A phenylalanine on one of the target's β-strands stands at the centre of this site, with an aspartate beside it and a helical surface of tryptophan, methionine and charged residues nearby. The target is a monooxygenase from Planctomycetota, or possibly one domain of it, and the binder is an 81-residue minibinder. Every structure and binding outcome here comes from computation, and none has been measured.

Target sequence: MSTSPLTIIAKVIVKSESREELESELFALLEPSRKDPGCVLYDLHQSDEDPNLFLFYETWESKPLWEAHMETPHLKHWRAISEGKIADFELLQMTKK

Starting binder: SEEEAEEELEKEAEAIAEALRELLKALGIKVKSIIPFPTPEDDGDKEVYVLWFLIVVRYDGETFIFWLDIIVDVEELLEEQ

Predicted starting complex, target first:
Amino acid sequence: MSTSPLTIIAKVIVKSESREELESELFALLEPSRKDPGCVLYDLHQSDEDPNLFLFYETWESKPLWEAHMETPHLKHWRAISEGKIADFELLQMTKK
Amino acid sequence: SEEEAEEELEKEAEAIAEALRELLKALGIKVKSIIPFPTPEDDGDKEVYVLWFLIVVRYDGETFIFWLDIIVDVEELLEEQ
């Protein structure tokens, strides 16, 4: 069990018909998330091969701080507006070596 | 103590996640991930914790994502005897 820094990689594939809406909402997460306690890095990427594929690359001071981030109003907002509009999702919790 | 409660909450969350994996597997649903959020929330009562789980599954060739909240009795969790 470690309280060491945490790397998060979140892959989000949006449904094509929702991409324009969700892309702006994904972008809107950046500033509030970067201000969340414990956030070190919070970057959004879009695949060059699939415009519906987005990836968050995040680093956090600890896992509990990342867990608290997931319960913030901006994450709850994302959860609500994206319901039914996500084609695929994968989340990796990793330790930098 | 707060540390004891937090540790027990983490253990409970992991046990619930494992039970969910077993249930979904028994129903023929492939689990991609179940992520517990064991940080307790103050709902104003302080006699319960609310645990959240992010659940990602595949069924019939499609991916489904949902959130589950489970209420945990504080006294039962701590076993105050």

The binder has a helix and three strands, and meets the target mainly through the strands. Its L54, V56 and I65 gather around that phenylalanine, target F89. Each trial makes replacements in the parent sequence, the best binder up to that point, and is compared with it.

Q: With E10→Q and K32→L, does the binder lose or gain affinity?

A: It is predicted to lose a great deal, and the parent sequence stays. No reliable bound arrangement emerges, so we can read only the old contacts. Binder E10, in the helix, merely grazes target M1. Binder K32, on the first strand, forms a salt bridge with target D88 and a hydrogen bond to the backbone of target F89. A leucine side chain can make neither bond, so K32→L is the likelier cause, though the two are not tested apart.

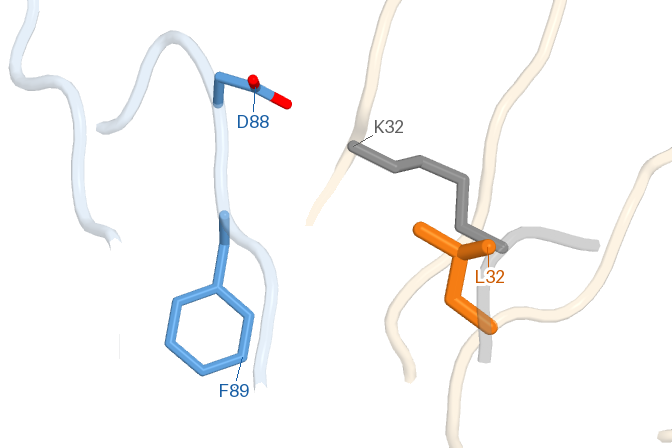
K32→L beside target D88 and F89, with the old side chain in gray, the new one in orange and target residues in blue. Only one of the repeated predictions is pictured each time, with dashes for its possible hydrogen bonds; the text counts only contacts that most of the models share.

Q: How do F37→G and P38→M change binding?

A: They boost predicted binding greatly, and this variant becomes the parent sequence. On the first strand, F37 lies against target W66, E67 and M70, whereas glycine only brushes E67, as does either residue at position 38. Look at the neighbours, though. Binder W52, on the second strand, now reaches target W66 and hydrogen-bonds to the backbone of target E67, and binder T39 meets target E71. Binder T63 gives up its hydrogen bond to target D88.

Removing the phenyl ring plausibly lets the tryptophan settle against the target's helix. Replacing proline may also free the backbone, so neither replacement gets sole credit.

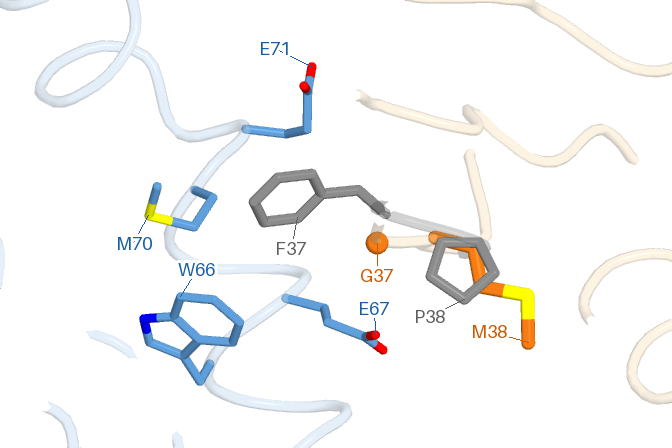
F37→G and P38→M near target W66, E67, M70 and E71.

Q: How would binding shift if the binder took on T39→V and W67→F?

A: It is expected to strengthen, and both replacements enter the parent sequence. On the third strand, F67 keeps the tryptophan's contacts with target M70 and R79 and adds target E71. On the first, V39 touches target A68 and E71 more lightly than threonine does and skims target E67. Binder D69 loses a salt bridge to target R79. The smaller ring may fit better among these long side chains, but valine could contribute too.

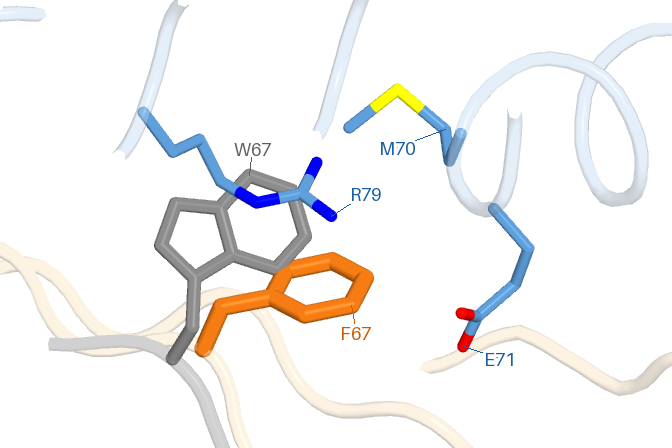
W67→F among target M70, E71 and R79.

Q: Could E6→D and F67→N cost the binder some of its grip?

A: Yes, the modelled grip loosens, so neither is kept. In the binder's helix, D6 rests against target M1 just as glutamate does. N67, however, retains only target R79, letting go of M70 and E71. Binder T63 also slips off target D88, while binder V39 moves closer to target E71. A small polar amide probably cannot replace a ring's broad nonpolar face.

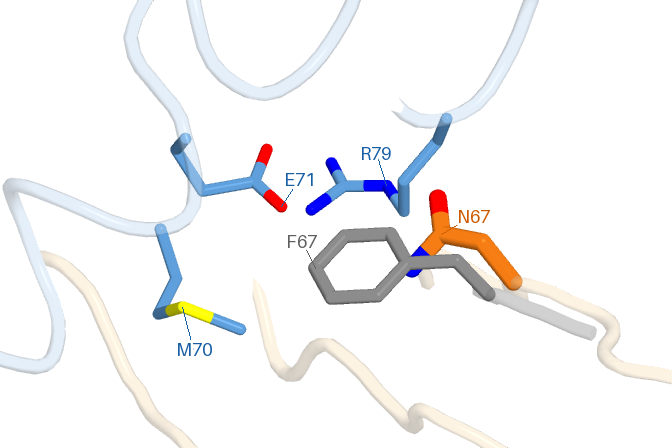
F67→N with target M70, E71 and R79.

Q: Do L23→A and I35→T raise or lower affinity?

A: Neither, by prediction, and the parent sequence stands. Position 23, in the binder's helix, has no lasting contact with the target in either form. On the first strand, I35 leans on target L91, while threonine only grazes target W66 and Q93. Binder V39 draws nearer to target E67. The hydrophobic contact with L91 appears dispensable.

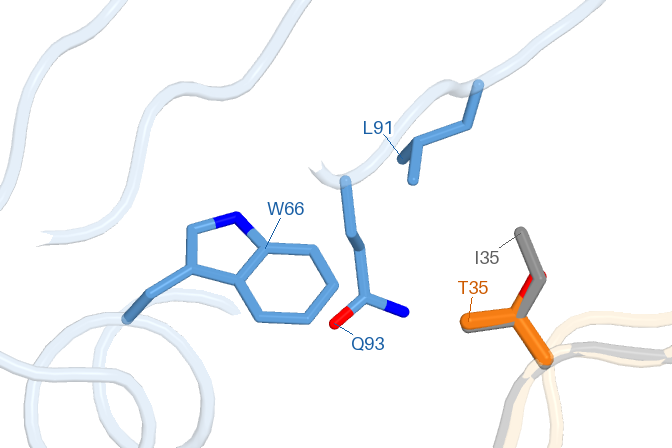
I35→T near target W66, L91 and Q93.

Q: What happens to binding when I35→T comes with V50→T?

A: Computed binding stays about as it is, and neither is adopted. T35 again gives up target L91 for faint contact with W66 and Q93. On the second strand, position 50 just brushes target E71 as either valine or threonine. The two have similar shapes, and so marginal a position seems to tolerate a hydroxyl.

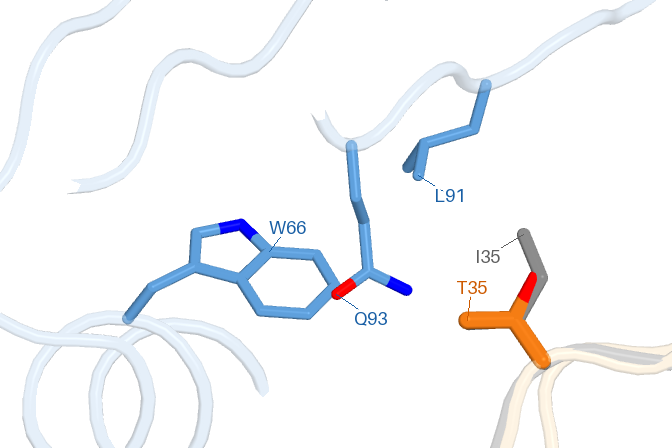
I35→T with target W66, L91 and Q93 around it.

Q: Would A5→V and D42→F shift binding?

A: No real shift is predicted, so the parent sequence is unchanged. Neither position 5 in the helix nor position 42 on the first strand engages the target steadily, before or after. Extra hydrophobic surface has little to offer without a partner.

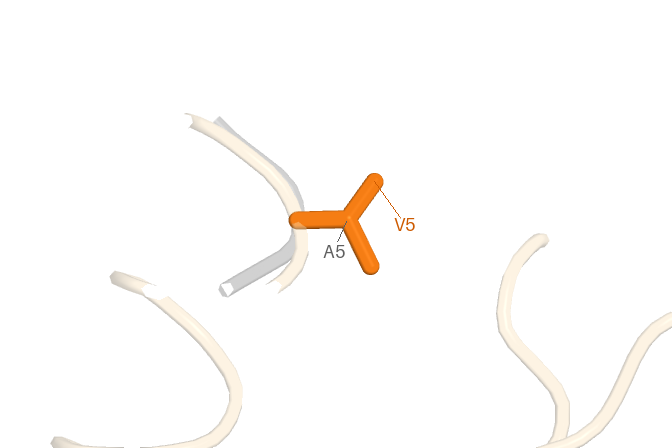
A5→V, with no target residue close enough to draw.

Q: Might I35→Q and I65→F loosen the binder's hold?

A: Yes, the predicted hold weakens, and both are dropped. Q35 trades nonpolar contact with target L91 for hydrogen bonds to that residue's backbone and to target Q93, and binder L54 picks up L91. On the third strand, I65 touches target I86 and F89, but phenylalanine keeps only I86. Binder K32 and T63 lose their hydrogen bonds to the backbone of target F89 and A87, respectively. Since position 35 tolerates threonine, we may suspect that the bulky ring unseats the binder here, though glutamine is not cleared.

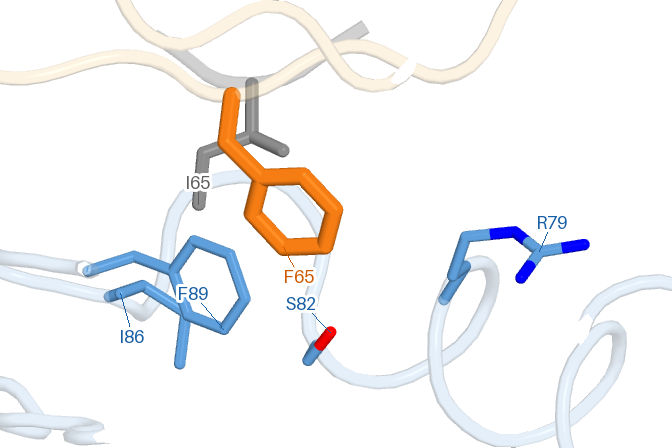
I65→F near target R79, S82, I86 and F89.

Q: Is affinity gained or lost with T63→W and I65→M?

A: The prediction is a loss, and the parent sequence remains. On the third strand, W63 lies against target A87 and D88 but lacks threonine's hydrogen bond to the A87 backbone. M65 holds target F89 and loses I86, the reverse of phenylalanine. Isoleucine's branched shape may be what lets it reach both, although the missing hydrogen bond could matter as much.

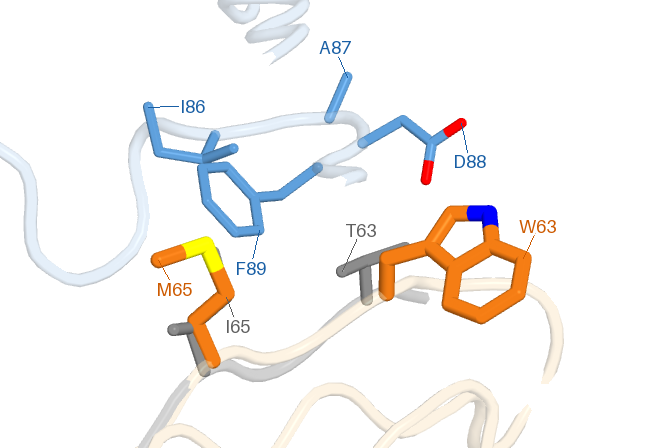
T63→W and I65→M along target I86, A87, D88 and F89.

Q: What do E6→I and W52→K do to binding?

A: They erode predicted binding severely and are discarded. The variant has no dependable placement on the target. In the parent sequence, E6 touches only target M1, whereas W52 spreads across target W66, E67, M70 and E71 and hydrogen-bonds to the E67 backbone. Lysine might seem a match for those glutamates, but it lacks the broad, flat indole ring, whose removal is the likelier cause.

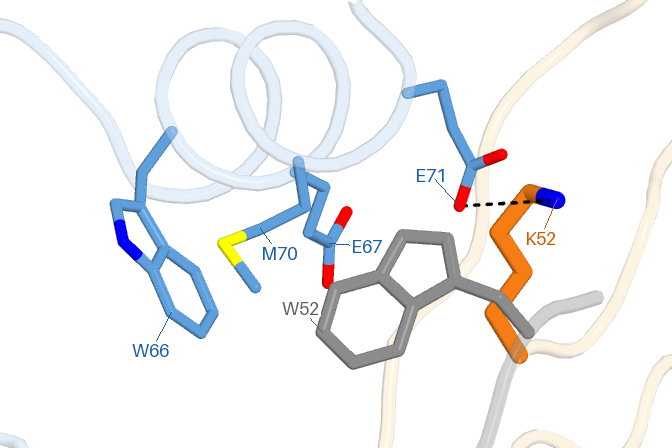
W52→K facing target W66, E67, M70 and E71.

Q: Where would E2→Q and D43→E take binding?

A: It is expected to stay about level, and neither is carried forward. Position 2 in the helix and position 43 on the first strand form no persistent target contacts in either version, which fits their tolerance of these mild changes.

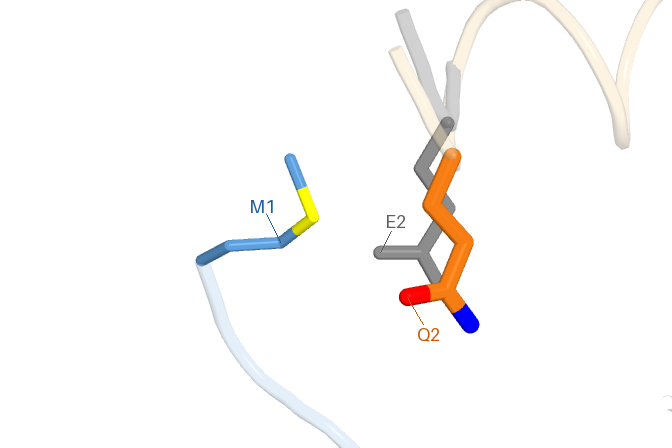
E2→Q in the vicinity of target M1.

Q: Could E2→Q cost some grip when paired with I35→T?

A: No, the computed grip is much as before, and we keep the parent sequence. Position 2 still has no settled partner, and T35 once more leaves target L91 to skim W66 and Q93. With different companions giving the same result, the tolerance for threonine looks consistent.

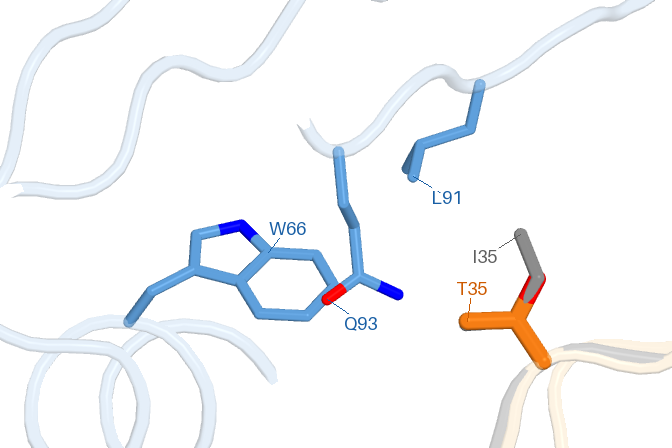
I35→T beside target W66, L91 and Q93.

Q: Does affinity rise or fall with L54→R and R58→L?

A: It is predicted to fall, so both are set aside. On the second strand, R54 still contacts target F89 but brings a positive charge close to target R79. L58 loses arginine's slight touch on target A87. Binder V56 leaves target F89, binder K32 loses its hydrogen bond to that residue's backbone, and binder F67 leaves target E71. A long, charged side chain probably disturbs this nonpolar cluster.

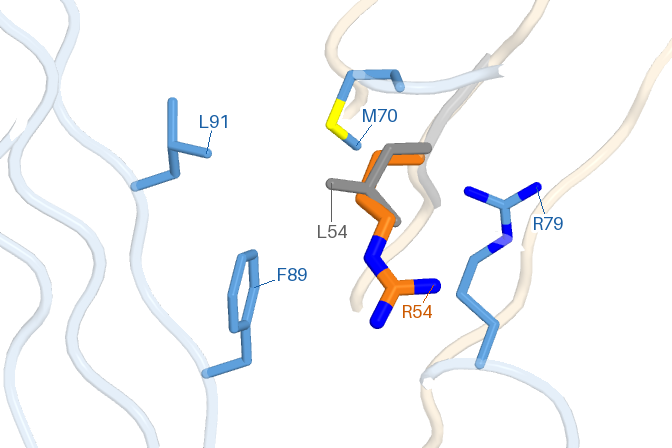
L54→R among target M70, R79, F89 and L91.

Q: How does binding respond to K32→R and D69→K?

A: Modelled binding weakens, and the parent sequence is retained. R32 preserves the salt bridge with target D88 but not the hydrogen bond to the F89 backbone. On the third strand, K69 turns a repulsion from target E71 into a salt bridge, yet approaches the like charge of target K76. Binder F67 loses target E71, while binder V39 closes on target E67. Position 32 may need lysine's geometry as well as its charge, though the lost ring contact or new repulsion could also be responsible.

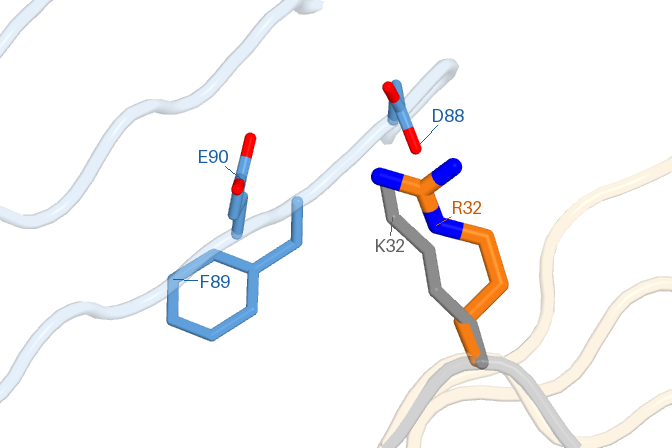
K32→R next to target D88, F89 and E90.

Q: Would binding move if the binder carried E6→A and M38→K?

A: Hardly at all, by prediction, and neither is taken up. A6 gives up the contact with target M1, which suggests that contact is worth little. K38 only grazes target E67, as methionine does, and the opposite charges form no salt bridge.

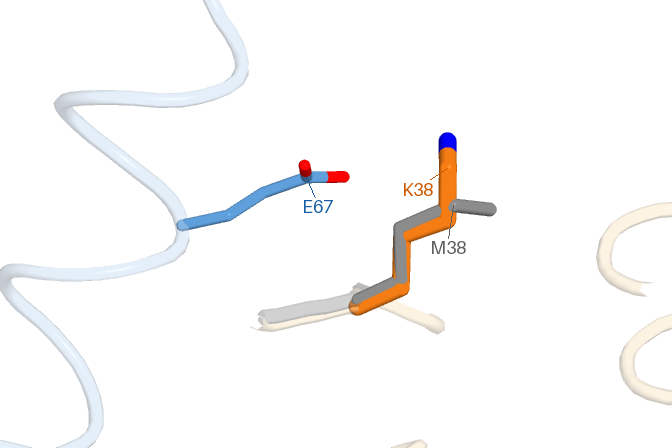
M38→K near target E67.

Q: Could M38→L and L54→A slacken the grip?

A: Yes, a looser grip is predicted, and the parent sequence stays. L38 keeps the same faint touch on target E67, but A54 no longer reaches target F89. Binder F67 also loses target M70 and E71. Binder V39 gains closer contact with target E71 and binder D69 a salt bridge with target R79, evidently without making up the loss. Taken with the arginine result, this suggests that position 54 needs both bulk and nonpolar character.

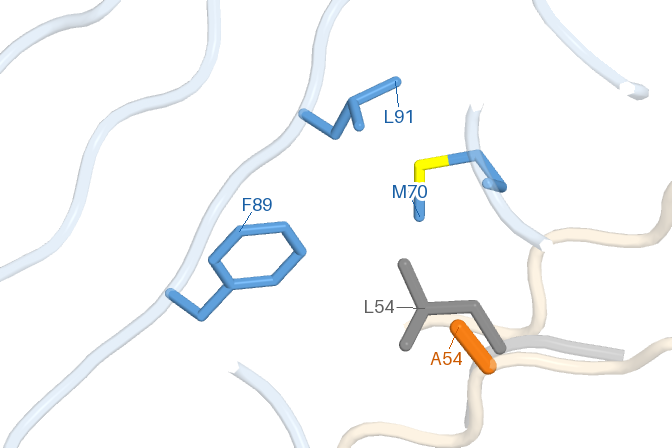
L54→A near target M70, F89 and L91.

The best design overall carries F37→G, P38→M, T39→V and W67→F. It is predicted to bind far better than the starting binder, with a confidently modelled interface.

Final binder: SEEEAEEELEKEAEAIAEALRELLKALGIKVKSIIPGMVPEDDGDKEVYVLWFLIVVRYDGETFIFFLDIIVDVEELLEEQ

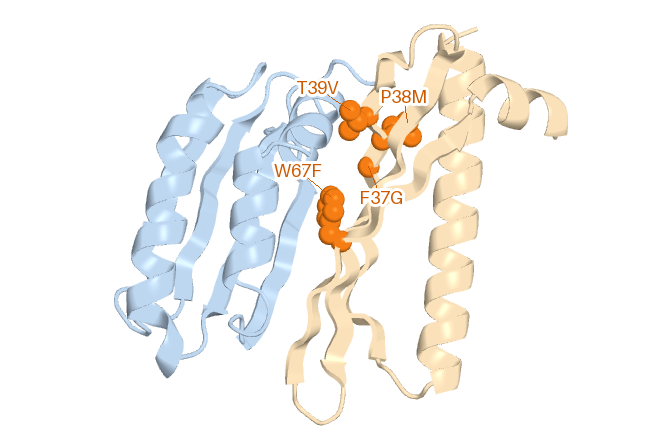
The whole final complex, with the target in pale blue, the binder in pale orange and the side chains that differ from the start as orange spheres.

So what does this target want? Because the replacements come in pairs, individual assignments remain inferences. Against target W66, E67, M70 and E71, the predictions favor tryptophan at binder position 52, with room left by a small residue at 37. They favor phenylalanine at binder position 67, against target M70, E71 and R79.

Around target F89, they favor medium-sized aliphatic side chains: binder L54, V56 (never itself replaced) and I65, which also reaches target I86. Binder K32 pairs with target D88, and it and binder T63 hydrogen-bond to the target's backbone. Binder positions 6, 35 and 38 appear more forgiving.

The predictions argue against swapping the aromatic rings at binder positions 52 and 67 for polar side chains, shrinking or charging 54, and reshaping 65. They also discourage giving up the backbone hydrogen bonds of 32 and 63, even where new hydrogen bonds or salt bridges appear elsewhere.